The target was a cyclophilin TM1367-like domain-containing protein from Chloroflexota, possibly just one domain of it, with this sequence: MKEIIFDFGDFIIDAELNESPTSQALYDQLPIDGVSQIWGDEIYFSTSISMENDEWAKETVELGDIAFWPPGSAICLFFGETPISAPGEIRPASPTNIMGKINGDLDKLKSVSGGAEVKVKKK

The binding site spanned strands and loops and faced a helical minibinder of 64 residues, which began as: EEWKKEFYKRFTAENIEEFFEVVKKKNPGKSVEEIREILLSKAREFLEKSKDISAEAMKKFLSQ

The target's strands presented the aromatic residues W39, Y44 and W69. Its loops supplied the stretch from P83 to A86, the charged E52, E89 and R91, and the small A93 and S94. On the binder, Y8 in helix 1 rested against target S94. In helix 2, A13 lay on target W39, E17 hydrogen-bonded to W39 and touched P83, and F20 covered I84. In helix 3, V32 met target A86, while E33 and R36 sat near like charges, target E89 and R91 respectively.

Every structure and outcome here reflects a computed view of the interface rather than a laboratory measurement. Each design was compared with its parent sequence, the best one up to that point.

## Design 1: E17M and R36E

With E17M and R36E together, predicted affinity was compromised. The binder could no longer be placed reliably on the target. Methionine could not reproduce the glutamate's hydrogen bond to target W39, and the charge facing target R91 was reversed, but this pair alone could not show which change mattered.

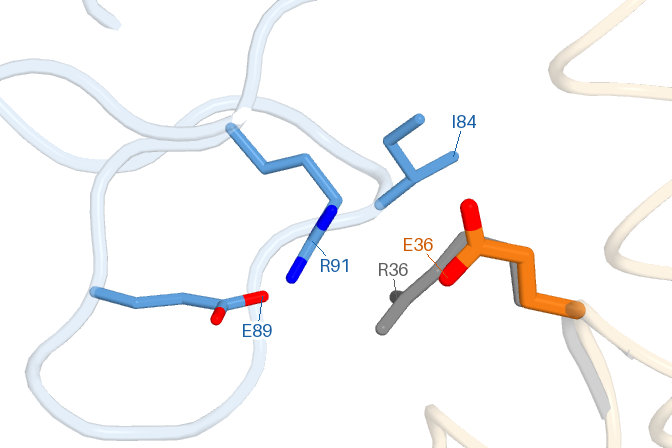
R36E is shown near target I84, E89 and R91 with the variant laid onto the parent's pose, the old side chain gray, the new one orange and target residues blue. The close-ups each come from a single predicted structure, whose polar contacts are dashed; a bond that most other predictions lack is treated as absent in the text.

## Design 2: Y8R

Y8R was predicted to make a looser binder than the parent sequence. The tyrosine had leaned on target S94, and no dependable pose emerged with arginine. A flexible, charged chain was probably a poor substitute for a flat ring.

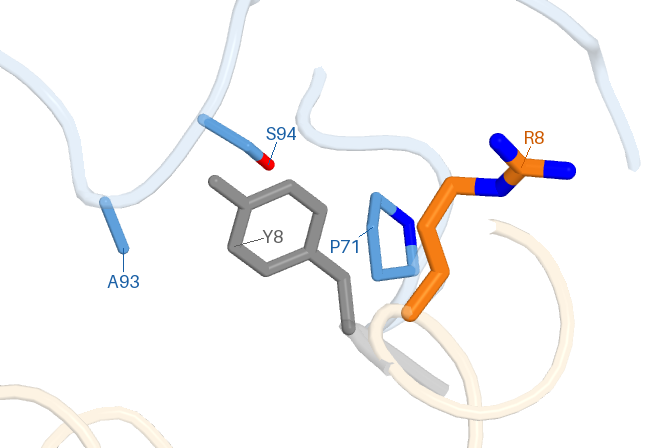
Y8R is overlaid on the parent's pose beside target P71, A93 and S94.

## Design 3: R36E

The binder was changed by R36E alone, and predicted binding was impaired. Putting a negative charge beside target R91 might have seemed helpful, yet it left the pose uncertain. Target E89 was also nearby, so glutamate may have exchanged one repulsion for another. The starting sequence remained the parent.

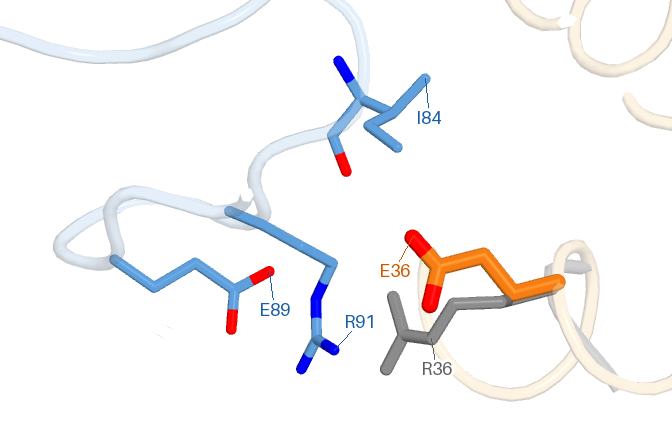
R36E is overlaid on the parent's pose beside target I84, E89 and R91.

## Design 4: A13L

A13L gave a far better binder in the prediction. Alanine had reached only target W39, whereas leucine nestled against W39, Y44 and W69, and its backbone hydrogen-bonded to W39. The larger nonpolar side chain plausibly filled space among the rings. Binder Y8 also gained contact with target W69 and A93, including a hydrogen bond to the A93 backbone, although binder E17 lost its bond to W39. A13L was carried forward.

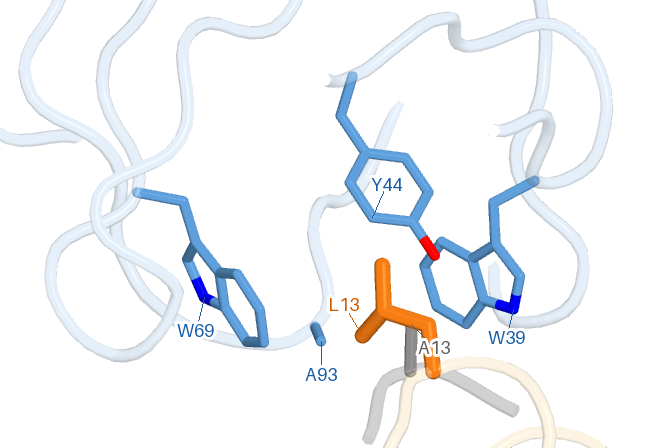
A13L is shown with target W39, Y44, W69 and A93.

## Design 5: R36Q

R36Q left the binder's modelled hold on the target far looser. In the new parent sequence, R36 lay against target I84 and R91, hydrogen-bonded to the I84 backbone and formed a salt bridge with E89. Glutamine replaced all this with a hydrogen bond to R91. Even a new salt bridge from binder E33 to R91 did not compensate, suggesting that arginine's reach and charge outweighed the cost of a positive neighbor.

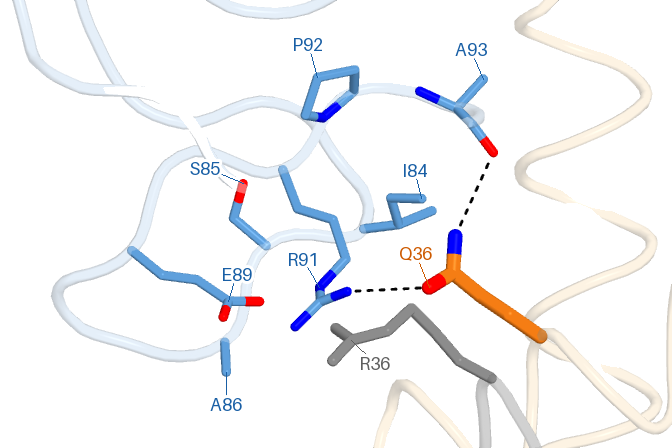
R36Q is shown with target residues including I84, E89 and R91.

## Design 6: L13F

Predicted affinity for L13F was severely compromised. Leucine had fitted among target W39, Y44 and W69, but phenylalanine yielded no trustworthy pose. Aromatic rings often pair well, though this one may have been too large and rigid for the space.

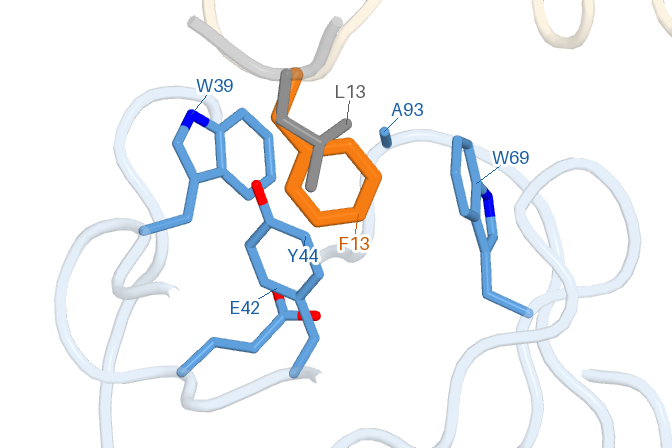
L13F is shown with target W39, E42, Y44, W69 and A93.

## Design 7: L13E and E14R

L13E and E14R together were expected to make the binder far looser. Its placement became uncertain. Since binder E14 had only grazed target W39, the likelier cause was putting a charge where L13 had met the aromatic cluster, but the two mutations were not tested separately.

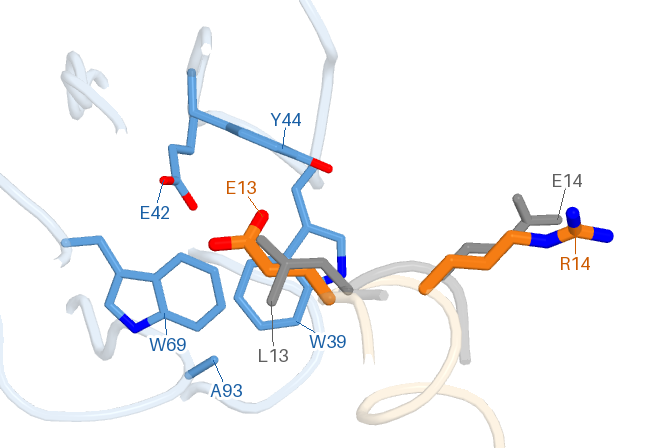
L13E and E14R are shown with target W39, E42, Y44, W69 and A93.

## Design 8: F20V

The binder was changed by F20V, and a large impairment of computed binding followed. Phenylalanine had covered target I84, while the valine variant found no convincing pose. The short, branched side chain probably could not reach across to that loop.

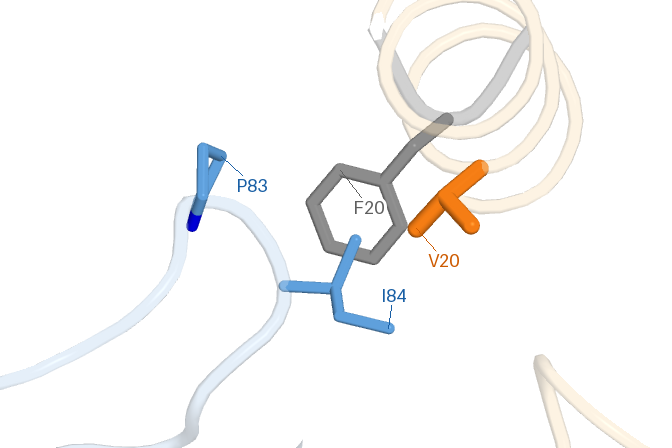
F20V is shown with target P83 and I84.

## Design 9: V32F

V32F produced a far worse predicted binder. Valine had touched target A86, and phenylalanine spread over I84, S85 and A86. These contacts did not explain the loss, a reminder that touching more of a target need not mean fitting it better.

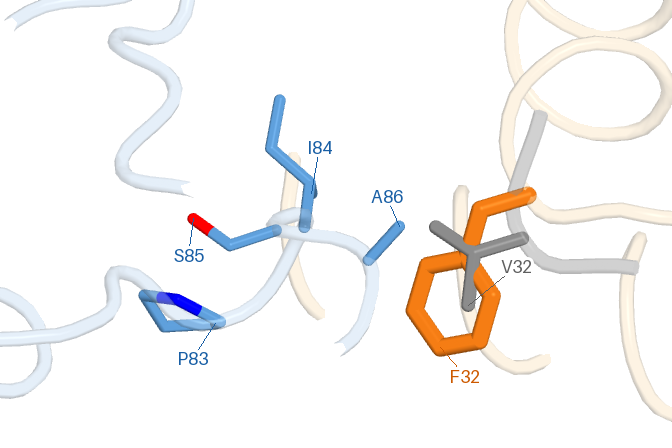
V32F is shown with target P83, I84, S85 and A86.

## Design 10: F20L

F20L left the predicted grip much looser than that of the parent sequence. Leucine still met target I84 and also reached P83, but other contacts changed. Binder K5 lost its salt bridge to target E52, Y8 left target W69, and binder E33 replaced V32 against target A86. Taken with F20V, this suggested that the phenylalanine ring helped seat the whole binder in a way these smaller hydrophobic groups could not.

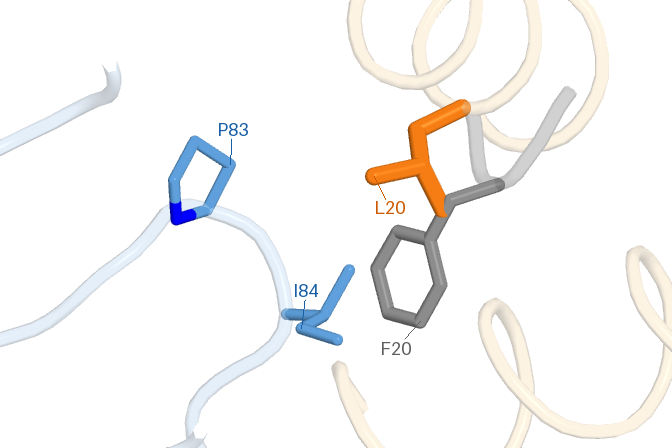
F20L is shown with target P83 and I84.

## Design 11: V32G

Computed affinity for V32G was badly compromised. Without the valine against target A86, the pose shifted: glycine only brushed target R91, and binder E33 and R36 now met target E59. Farther away, binder Y8 and L13 lost their hydrogen bonds to target A93 and W39. Glycine may have removed a useful spacer and also made helix 3 less stable. The parent sequence still carried only A13L.

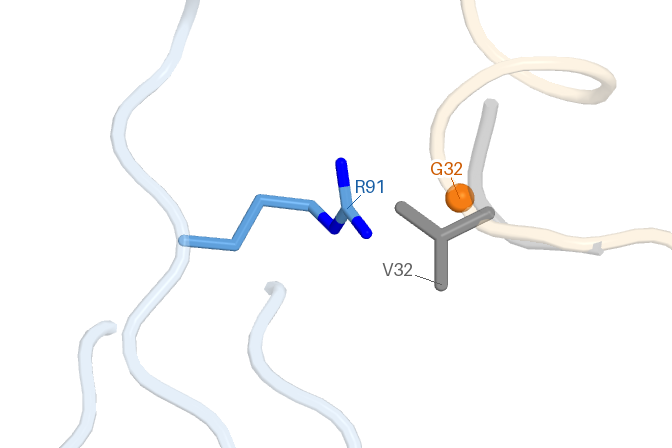
V32G is shown near target R91, with the old binder laid onto the new pose.

## Design 12: E14P

E14P was predicted to make a tighter binder than the parent sequence. Glutamate had skimmed target W39, and proline made only glancing contact with W39 and Y44, so direct packing explained little. However, binder E17 regained its hydrogen bond to W39. Proline restricts the backbone and is often comfortable in a helix's first turn, so it may have steadied the start of helix 2. E14P joined A13L in the parent sequence.

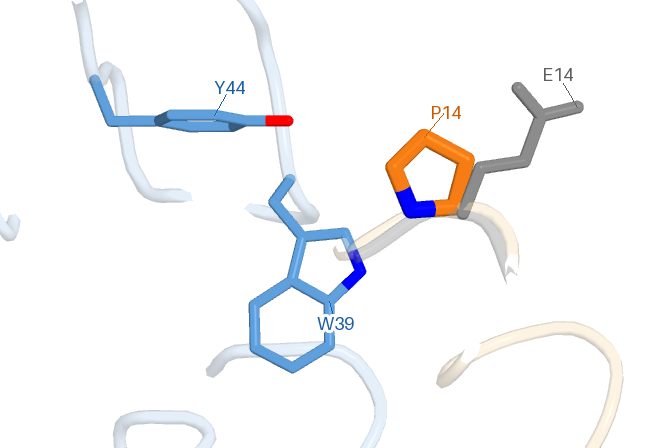
E14P is shown with target W39 and Y44.

## Design 13: Y8D

The binder was changed by Y8D, and modelled binding was greatly impaired. Tyrosine had lain across target W69, P71, A93 and S94 and hydrogen-bonded to the A93 backbone. Aspartate kept contact with P71 and bonded to S94 but gave up the rest, and binder K5 lost its salt bridge to target E52. With both charged replacements faring poorly, the broad ring seemed the important feature.

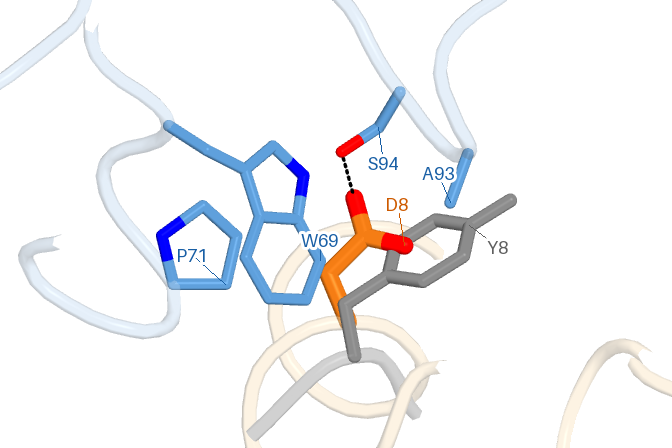
Y8D is shown with target W69, P71, A93 and S94.

## Design 14: L13W

L13W made a far worse binder by prediction. Leucine's fit against target W39, Y44 and W69 gave way to an unresolved pose. As with phenylalanine, the simplest inference was that the cluster had too little room for another ring.

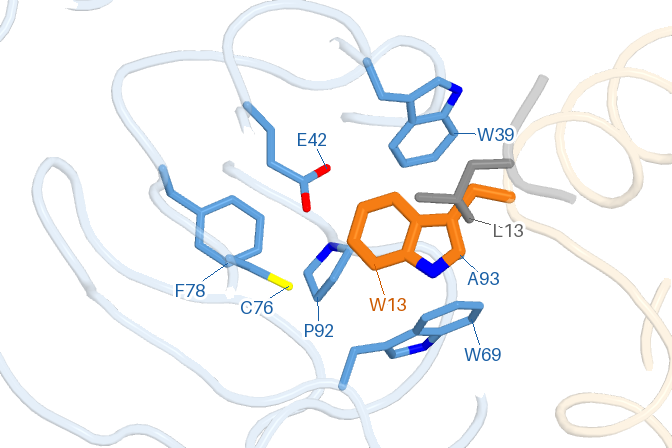
L13W is shown with target residues including W39, W69, C76 and F78.

## Design 15: L13P and E17S

L13P and E17S together left the predicted hold tighter. Proline preserved leucine's contacts with target W39, Y44 and W69, along with the backbone hydrogen bond to W39. Serine kept the glutamate's hydrogen bond to W39 and its contact with P83, and now also pressed against W39, as did binder P14. The compact side chains may have let helix 2 settle more closely around the tryptophan. Neither mutation could be credited alone, and both were carried forward.

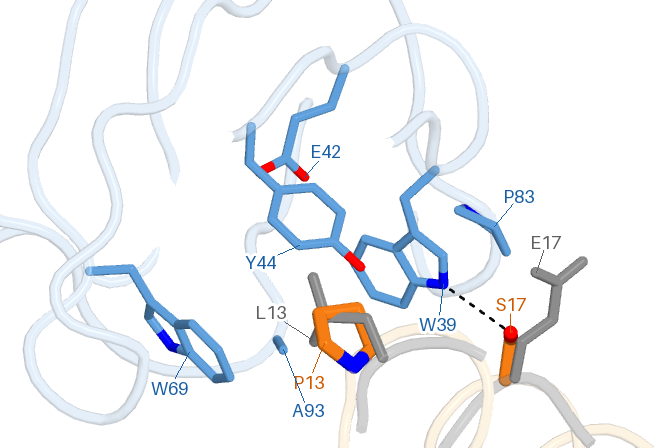
L13P and E17S are shown with target residues including W39, Y44, W69 and P83.

## Design 16: S17V

Predicted affinity for S17V was sharply compromised, and no reliable pose remained. Valine lacks the hydroxyl that let serine hydrogen-bond to target W39, and its branching may have crowded W39 and P83. This agreed with a preference for a polar group here, although E17M offered little further evidence because it had come with R36E.

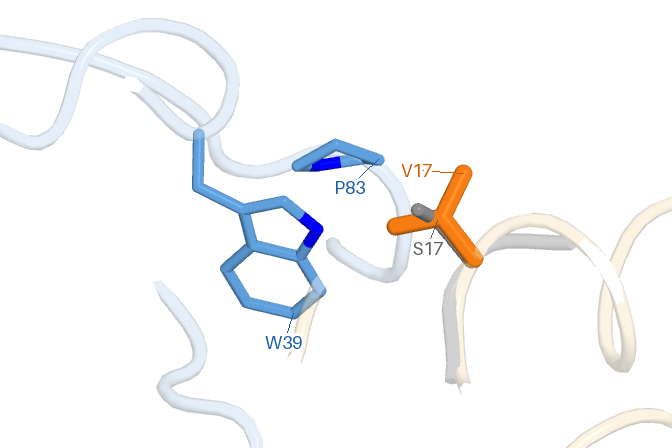
S17V is overlaid on the parent's pose beside target W39 and P83.

## Design 17: P14V

P14V was expected to make a looser binder than the parent sequence. Proline had rested on target W39, whereas valine scarcely reached W39 or Y44. Both residues are small and nonpolar, so proline's advantage probably lay in its ring shape and constrained backbone. The mutation was not kept.

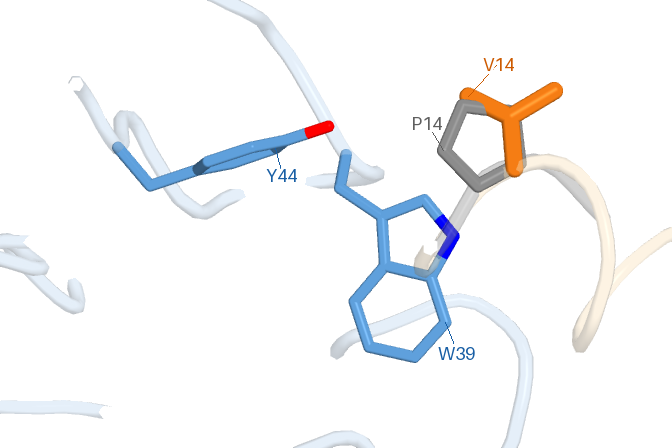
P14V is shown with target W39 and Y44.

## What the predictions favored

The best sequence overall was that of design 15: EEWKKEFYKRFTPPNISEFFEVVKKKNPGKSVEEIREILLSKAREFLEKSKDISAEAMKKFLSQ

It differed from the start by A13P, E14P and E17S, and was predicted to bind far better, with a confidently modelled interface.

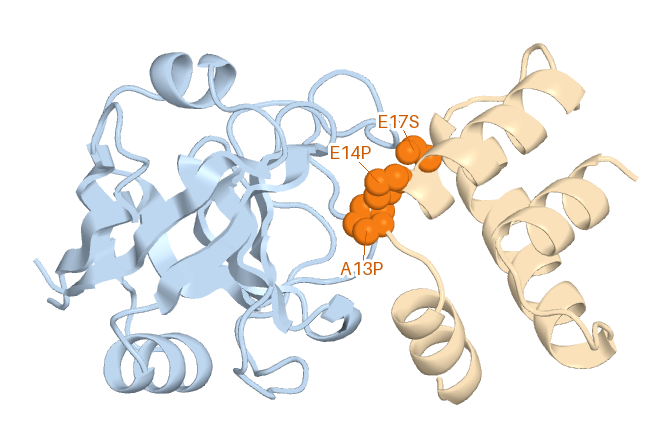
The final complex is shown with the target pale blue, the binder pale orange and the side chains changed by A13P, E14P and E17S as orange spheres.

The predictions favored a close fit around target W39, Y44 and W69. Binder position 13 did best with a nonpolar, nonaromatic residue, either leucine or, alongside S17, proline. Position 14 preferred proline, and position 17 suited a side chain able to hydrogen-bond to W39.

On helix 1, the favored arrangement kept tyrosine at position 8 against target W69, P71 and S94. Binder K5 paired with target E52, though it was never itself varied. Along the target's loop, the predictions favored phenylalanine at binder position 20 against I84, valine at 32 against A86, and arginine at 36 to reach both the I84 backbone and E89.

The changes to avoid, by these predictions, were aromatic bulk and probably charge at binder position 13, charged residues at 8, valine at 14 or 17, smaller aliphatic groups at 20, and either glycine or a large ring at 32. They also argued against replacing binder R36 merely because target R91 lay close by.